Student: The target is RNA polymerase sigma-70 factor from Chitinophagaceae: MKEEGIISEDAYAVRLQQGDELAFRYVMDRYFAIITSFTKRILSDKAAAEDIAEEAFIKLWQHHVNVSTFQSIKAFLYITAKNGCLNQLRQEKNLERRHQDYTTRMDQEMNFIENEIIRAEVKAEIYKAVSLLPEKMQQVFRLGFIEGLPNREIARLLGISVNTIKAQKSRAMELVKEKLQGKDIYPLAIILLSLLNK

The starting antibody Fv, numbered sequentially along each chain, is: VH: EVQLVQSGAEVKKPGESLKISCKGSGYRFWRYAYGWVRQMPGKGLEWMGYINLVLSKIRYSEKFKVQVTISADKSISTAYLQWSSLKASDTAMYYCARKPLFKPEPQAYDVWGQGTLVTVSS VL: DIVMTQTPLSLSVTPGQPASISCRSSQSLLFLEGKSQLHWYLQKPGQSPQLLIYEASNRFSGVPDRFSGSGSGTDFTLKISRVEAEDVGVYYCMQDIQFPYTFGQGTKVEIK

Backbone model:
């Protein structure tokens, strides 16, 4: 793509994995304000919140060889910032009761952010695996599992029998699971795939 | 107060070594990259290289890569520019400057030292 | 190396009049989301450089609003809406998208 797009994001993820300083600046430009906003909404100490956000990006740089996708970069940042906030709150143990609202709010913020990161990362890996299927099978997977069309509708759209659709859906799901096997997100991917199979 | 204070003017002979310093104060020194900029008499600005303390990276302009060494000592908040063997053509003003890595600070050289005049003559 | 070309190299301005300085790069300075890695510095006589404009158009803290930057990609402009005596000095553009970082040749601004 000559324009800035999804491929450009993937290229920056690969470049970050290789230790490219411009890729680090890209990640900072896109996510620093978001991570800082998160830590400042959790912690009353704004200076500590800023330090925790900064440390998350420094840790991302220190571990750049262990990230390979933009979704995993985002997940790394949020998880690292979350752990930093938890560590800060533990050091403030005398604030237990007065900060129950902070703990409840942090659980709510963490749950939302964590779910969005995990869902996006798992979806990206599923779609990548689908892209490795034969073209006809990709179409059947997308129409059946992603768009949720009944088998009869898929058969009508593609001009093939309902039995063929059932067989291709089963085989496509099997192949997608095989491609995801061994990945860190495999357990969560299986759960998400089971929800799609309904 | 955020500032960079450089070491004083130097008068040297060709072949001598020299290490000039740039001390930061009023901020967390380790959160920045520190660049060195040369200005020859009557000429413009030339970027020589930098040390990025956040990313633990040192980069040189190819023109200067063999001629100088850039370093820093975090414990005393000081960056250094060093020659092992000065030449008369090294006569110039040398500036250090810091570059923030984190927003909302501008990601450009935002604070400059006062300069160190280096004169190399026989 | 990215070559930064400034025009004019010298500018003589009547106080209160506008001034405009051009900077052209040999390669695009465009970073993602339309941000250009182009910065403007002023070096007043006998002083170190000071930041005026960063990322093409953002005024640095404490810089008067008579200074403005514009442009994207390869062509950039610094404008001074009303030149004052304190604006005398040499103006440099600089890129930091690619090593080595490079400056323009400088534009000397003088008062008539």
């Amino acid at each position: 793509m000559k324009e800035e797009g999804i491929i450009s994001e993937d290229a920056y993820a690969v470049r970050l994995q290789q230790g490219d300083e411009l890729a680090f600046r890209y990640v900072m430009d896109r996510y620093f304000a978001i991570i800082t906003s998160f830590t400042k909404r959790i912690l009353s100490d704004k200076a500590a919140a800023e330090d925790i956000a900064e440390e998350a990006f420094i840790k991302l740089w220190q571990h750049h060889v262990n990230v390979s996708t933009f979704q995993s970069i985002k997940a790394f940042l949020y998880i690292t910032a979350k752990n930093g906030c938890l560590n800060q709150l533990r050091q403030e143990k005398n604030l237990e009761r007065r900060h129950q609202d902070y703990t409840t709010r942090m659980d709510q913020e963490m749950n939302f952010i964590e779910n969005e990161i995990i869902r996006a990362e798992v979806k990206a890996e599923i779609y990548k695996a689908v892209s490795l299927l034969p073209e006809k099978m990709q179409q059947v997977f997308r129409l059946g599992f992603i768009e949720g069309l009944p088998n009869r509708e898929i058969a009508r759209l593609l001009g093939i029998s309902v039995n063929t659709i059932k067989a291709q859906k089963s085989r496509a799901m099997e192949l997608v699971k095989e491609k995801l096997q061994g990945k860190d997100i495999y357990p969560l991917a299986i759960i998400l795939l089971s929800l799609l199979n309904k | 107060e955020v500032q960079l204070v450089q070491s004083g003017a130097e008068v040297k002979k060709p072949g001598e070594s020299l290490k000039i310093s740039c001390k930061g104060s009023g901020y967390r020194f380790w959160r920045y990259a520190y660049g060195w900029v040369r200005q020859m008499p009557g000429k413009g600005l030339e970027w020589m290289g930098y040390i990025n303390l956040v990313l633990s990276k040192i980069r040189y302009s190819e023109k200067f890569k063999v001629q100088v060494t850039i370093s820093a000592d975090k414990s005393i908040s000081t960056a250094y520019l060093q020659w092992s063997s000065l030449k008369a053509s090294d006569t110039a003003m040398y500036y250090c400057a810091r570059k923030p890595l984190f927003k909302p600070e501008p990601q450009a050289y935002d604070v400059w030292g006062q300069g160190t005049l280096v004169t190399v003559s026989s | 190396d990215i070559v930064m070309t400034q025009t004019p190299l010298s500018l003589s301005v009547t106080p209160g009049q506008p001034a405009s300085i051009s900077c052209r790069s040999s390669q695009s300075l465009l970073f993602l989301e339309g941000k250009s890695q182009l910065h403007w510095y002023l070096q007043k006589p006998g002083q170190s450089p000071q930041l005026l404009i960063y990322e093409a158009s953002n005024r640095f803290s404490g810089v008067p609003d008579r200074f403005s930057g514009s442009g994207s990609g390869t062509d950039f402009t610094l404008k001074i809406s009303r030149v004052e005596a304190e604006d005398v000095g040499v103006y440099y553009c600089m890129q930091d998208i690619q090593f080595p970082y490079t400056f323009g040749q400088g534009t000397k601004v003088e008062i008539k």

All structures and outcomes here are computed predictions, not laboratory measurements.

What happens when VH leucine 55 changes to lysine?

Tutor: It gives a large predicted loss. VH Leu55 rests against the target's Glu21, Phe24 and Trp61, with a backbone hydrogen bond to Trp61. With lysine, the complex cannot be modelled reliably. A charged tip probably suits that aromatic patch poorly, and the starting design remains the current lead.

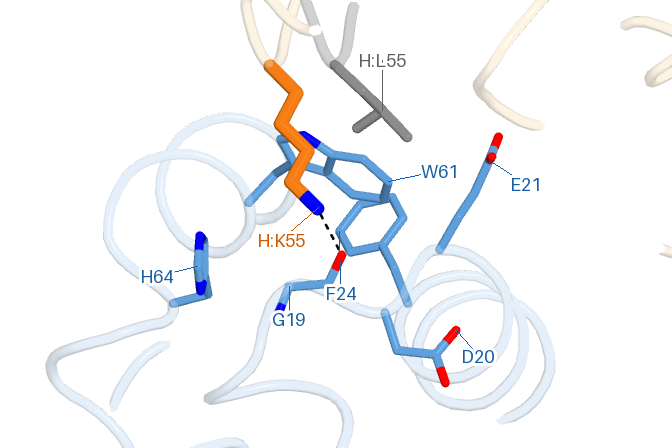
VH leucine 55 to lysine near target Glu21, Phe24 and Trp61, with the old side chain gray, the new one orange and target residues blue. The close-ups each come from a single predicted structure, whose polar contacts are dashed; the description keeps to bonds found in a majority of the models.

Student: What about VH phenylalanine 102 to asparagine?

Tutor: That variant is expected to be a much weaker binder. The phenylalanine ring lies against target Met28, Phe32, Glu54 and Ile58, a mostly hydrophobic surface. Where asparagine would sit is uncertain, but a small polar amide is unlikely to cover that surface as the ring does.

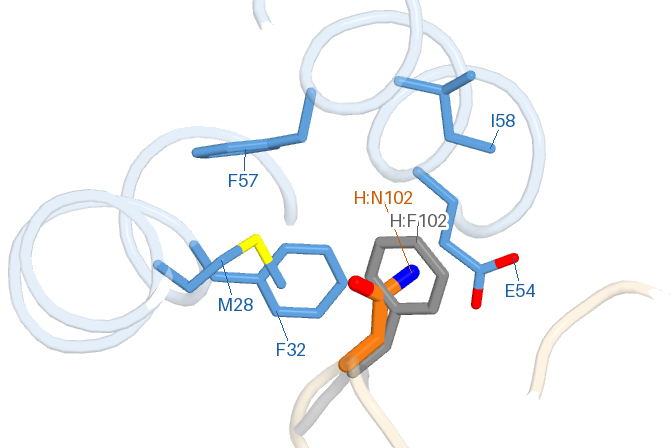
VH phenylalanine 102 to asparagine, overlaid on the earlier pose, with target Met28, Phe32, Glu54 and Ile58.

Student: How does VH arginine 31 to tryptophan fare?

Tutor: The predicted loss is large. VH Arg31 leans on target Glu54 and forms a salt bridge with it. Tryptophan cannot pair with that negative charge, and its rigid rings need more room. Either could matter, but the variant has no dependable pose to settle the question.

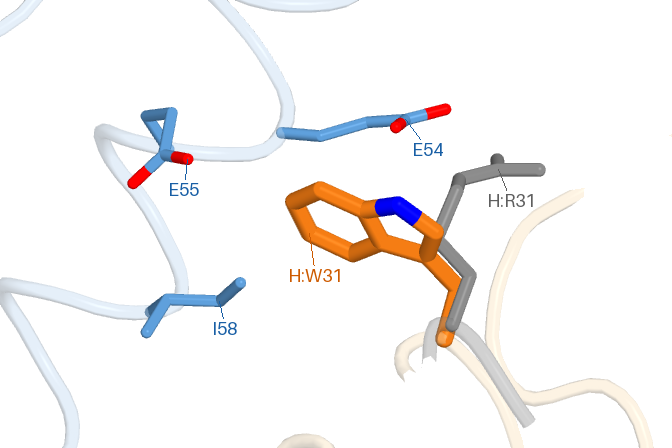
VH arginine 31 to tryptophan beside target Glu54, Glu55 and Ile58.

Student: And VH leucine 55 to phenylalanine?

Tutor: This is expected to be a weaker binder, though the drop is smaller than with lysine. Leucine's fit against target Phe24 and Trp61 gives way to an uncertain arrangement. Taken together, the two mutations suggest that the site prefers a hydrophobic side chain and is also particular about its shape.

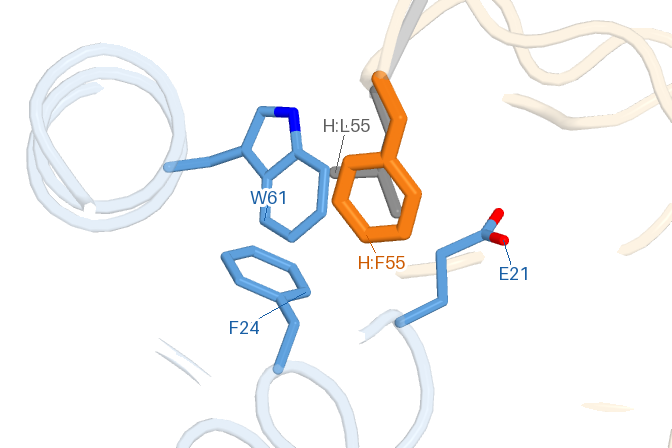
VH leucine 55 to phenylalanine, overlaid on the earlier pose, with target Glu21, Phe24 and Trp61.

Student: This round pairs VH arginine 31 to serine with VL phenylalanine 31 to serine. What is the result?

Tutor: Together they bring a large predicted loss. In the current lead, VH Arg31 pairs with target Glu54, while VL Phe31 covers target Leu22, Arg25 and Tyr26. The variant cannot be placed with confidence. Serine offers neither the charge nor the broad nonpolar face, though we cannot tell how much each mutation costs.

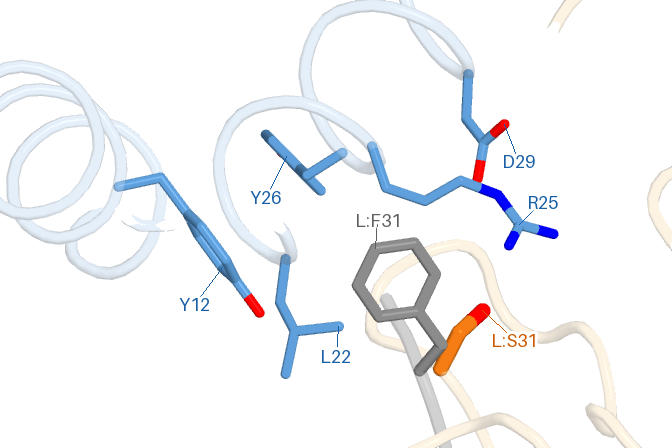
VL phenylalanine 31 to serine near target Leu22, Arg25 and Tyr26.

Student: What does VL leucine 32 to glycine do?

Tutor: Predicted binding is about the same. Leucine touches target Tyr12 and Tyr26, whereas glycine gives up that packing and makes a backbone hydrogen bond to Tyr12. Either the packing adds little or the new bond compensates. The starting design is still the current lead.

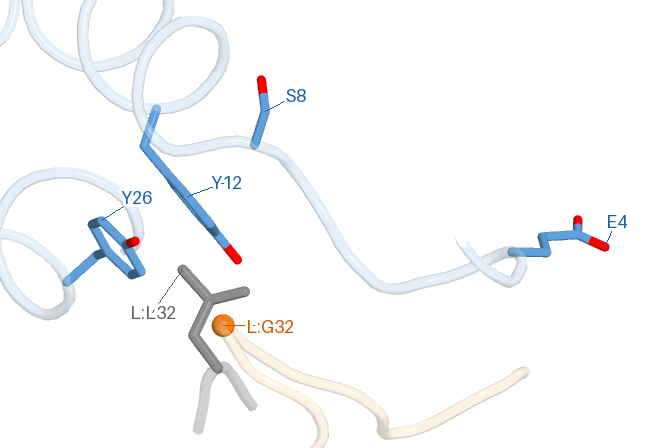
VL leucine 32 to glycine near target Tyr12 and Tyr26.

Student: How about VH tyrosine 50 to arginine?

Tutor: A much weaker binder is expected. VH Tyr50 hydrogen bonds to target Glu21, and the arginine variant yields no trustworthy pose. Arginine might seem a natural partner for glutamate, but VH Arg59 already pairs with that residue and VH Lys57 lies against it. Another long, positive side chain may crowd or repel those neighbours.

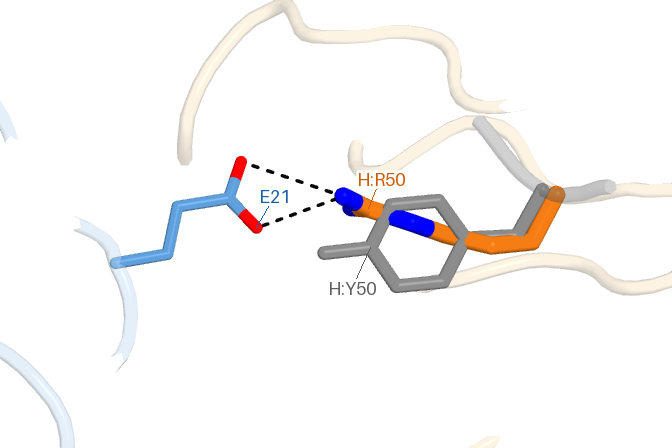
VH tyrosine 50 to arginine beside target Glu21.

Student: What comes of VH phenylalanine 102 to tyrosine?

Tutor: It is a predicted loss, less severe than with asparagine. Tyrosine keeps the ring that meets target Met28, Phe32 and Ile58, but adds a hydroxyl. Its contacts are unclear, so I can only infer that a polar group is costly to accommodate on this patch. Phenylalanine stays.

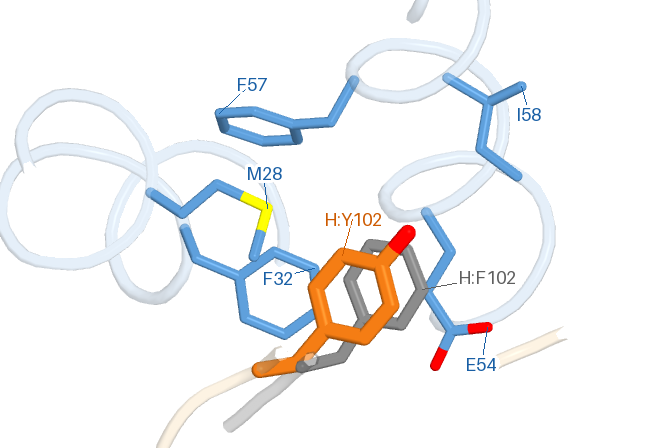
VH phenylalanine 102 to tyrosine with target Met28, Phe32, Glu54 and Ile58.

Student: And VL leucine 32 to histidine?

Tutor: That gives a predicted gain and becomes the current lead. Leucine touches target Tyr12 and Tyr26; histidine keeps the Tyr26 contact and reaches target Asp29, both pressing against it and hydrogen bonding to it. Elsewhere, VH Gln107 gains a hydrogen bond to target Arg25. Since glycine here changes little, the benefit plausibly comes from a ring that can pack while also satisfying a polar partner.

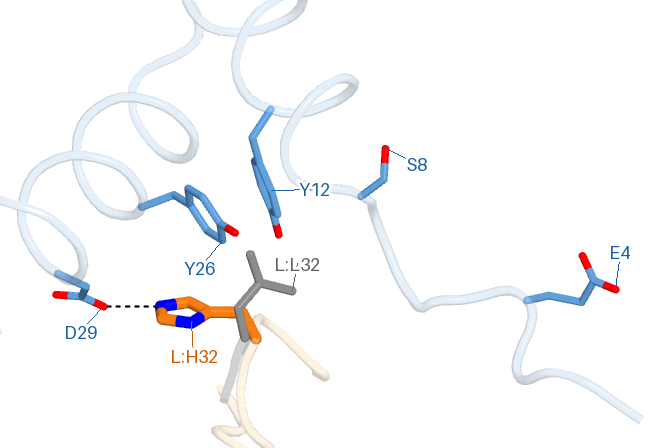
VL leucine 32 to histidine near target Tyr12, Tyr26 and Asp29.

Student: With VL His32 in place, what does VH lysine 57 to valine do?

Tutor: The variant is expected to be a stronger binder, and it takes over as the current lead. Both side chains touch target Glu21 and Trp61, so those contacts alone don't explain it. A compact hydrophobic group may settle there more easily than flexible lysine. Contacts seen in the starting design also return: VH Leu101 meets target Phe24, and VL Asp96 forms a salt bridge with target Arg25.

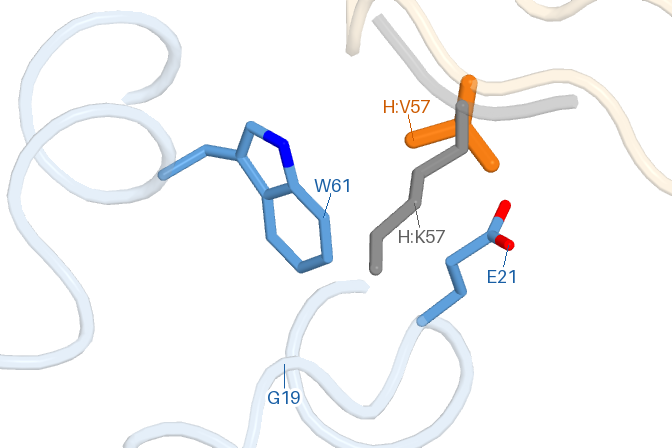
VH lysine 57 to valine with target Gly19, Glu21 and Trp61.

Student: This round combines VH arginine 31 to asparagine and VL phenylalanine 31 to isoleucine. How does it compare?

Tutor: The pair is a predicted loss, so neither mutation is kept. Asparagine loses the salt bridge to target Glu54 and finds no lasting partner. Isoleucine still touches target Leu22, Arg25 and Tyr26, but a backbone hydrogen bond to Tyr12 replaces the ring's packing there. Although VL Lys35 gains packing against target Asp29, target Arg25 loses its hydrogen bonds with VH Gln107 and VL Gln37 and its salt bridge with VL Glu55. The thinner polar network may explain the result, and either mutation could be responsible.

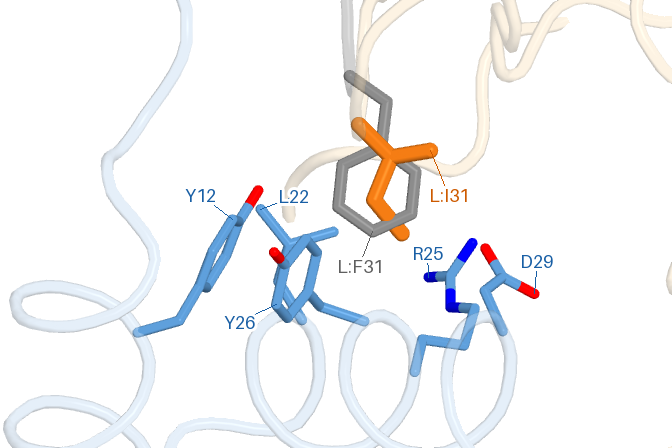
VL phenylalanine 31 to isoleucine near target Tyr12, Leu22, Arg25 and Tyr26.

Student: What about VH leucine 101 to valine together with VL glutamine 37 to leucine?

Tutor: A stronger binder is expected, and both mutations join the current lead. VH Leu101 sits against target Phe24, while the shorter valine only grazes Phe24 and Met28. At VL position 37, a hydrogen bond to target Arg25 becomes packing against it, a reminder that arginine offers surface as well as charge. Meanwhile, VH Lys103 settles against target Met28 and Phe32, and VH Gln107 adds a backbone hydrogen bond to Arg25. That VH loop may be seating better, but neither mutation can be credited alone.

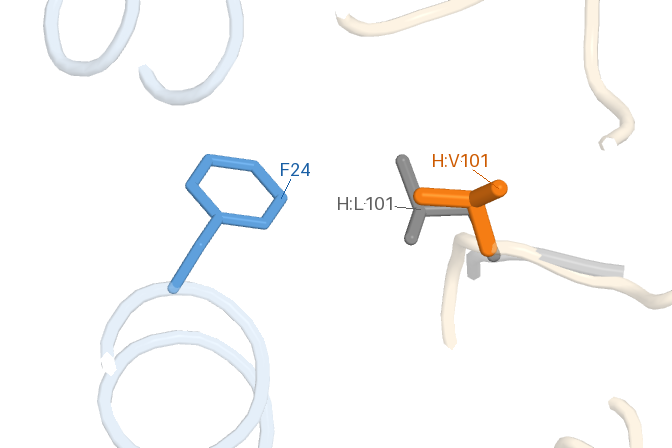
VH leucine 101 to valine beside target Phe24.

Student: How does VL isoleucine 97 to tryptophan turn out?

Tutor: There is essentially no predicted change, and the current lead keeps isoleucine. Both residues touch target Leu22, and tryptophan also reaches target Ile7. That extra contact apparently adds too little to matter.

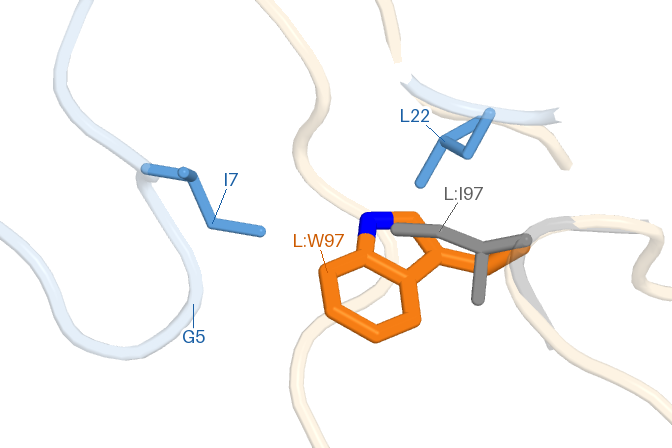
VL isoleucine 97 to tryptophan with target Gly5, Ile7 and Leu22.

Student: And VH tyrosine 50 to serine?

Tutor: Expected binding stays roughly level, so tyrosine remains. Serine drops the hydrogen bond to target Glu21 and makes no consistent contact of its own, suggesting that the bond is dispensable in this design. The earlier predicted loss with arginine therefore probably reflects what arginine introduces more than what tyrosine provides.

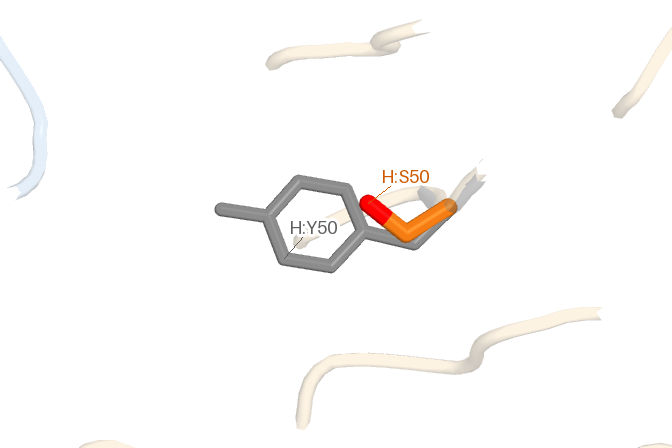
VH tyrosine 50 to serine, with the old binder overlaid on the new pose and no target residue near enough to draw.

Student: Which design comes out best overall?

Tutor: It is the one carrying VL leucine 32 to histidine, VH lysine 57 to valine, VH leucine 101 to valine and VL glutamine 37 to leucine. It shows a large predicted gain over the start, and its interface is modelled with confidence.

Its sequence is: VH: EVQLVQSGAEVKKPGESLKISCKGSGYRFWRYAYGWVRQMPGKGLEWMGYINLVLSVIRYSEKFKVQVTISADKSISTAYLQWSSLKASDTAMYYCARKPVFKPEPQAYDVWGQGTLVTVSS VL: DIVMTQTPLSLSVTPGQPASISCRSSQSLLFHEGKSLLHWYLQKPGQSPQLLIYEASNRFSGVPDRFSGSGSGTDFTLKISRVEAEDVGVYYCMQDIQFPYTFGQGTKVEIK

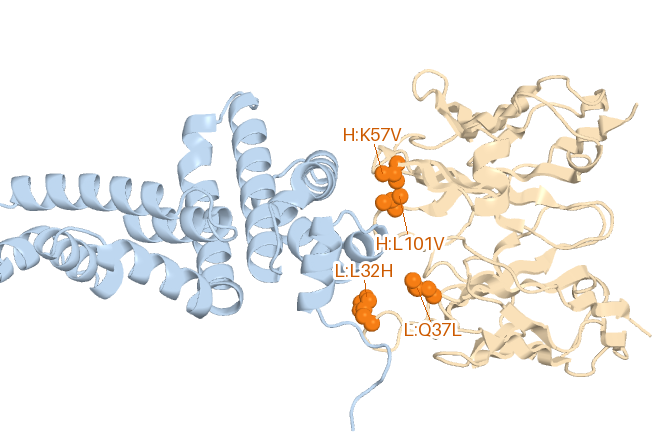
The whole final complex, with the target pale blue, the binder pale orange and side chains that differ from the start as orange spheres.

Student: So what does this target want from a binder?

Tutor: The predictions favor well-fitted hydrophobic side chains on a mostly helical site: leucine at VH 55 against target Phe24 and Trp61, and phenylalanine at VH 102 against target Met28, Phe32 and Ile58. They also favor compact valine over lysine at VH 57, and histidine at VL 32, where it hydrogen bonds to target Asp29.

Complementary charges complete the modelled interface. VH Arg31 pairs with target Glu54 and appears worth keeping. VH Arg28, Arg59 and Lys103 meet target Asp51, Glu21 and Asp29, respectively, while VL Glu55 and Asp96 hold target Arg25, though no round tests these directly. Support for VL Phe31, VL Leu37 and VH Val101 comes only from paired mutations.

The predictions argue against polar or bulkier replacements at VH 55 and 102, tryptophan at VH 31, and arginine at VH 50. Serine at VH 50 and tryptophan at VL 97 are tolerated, but bring no expected benefit.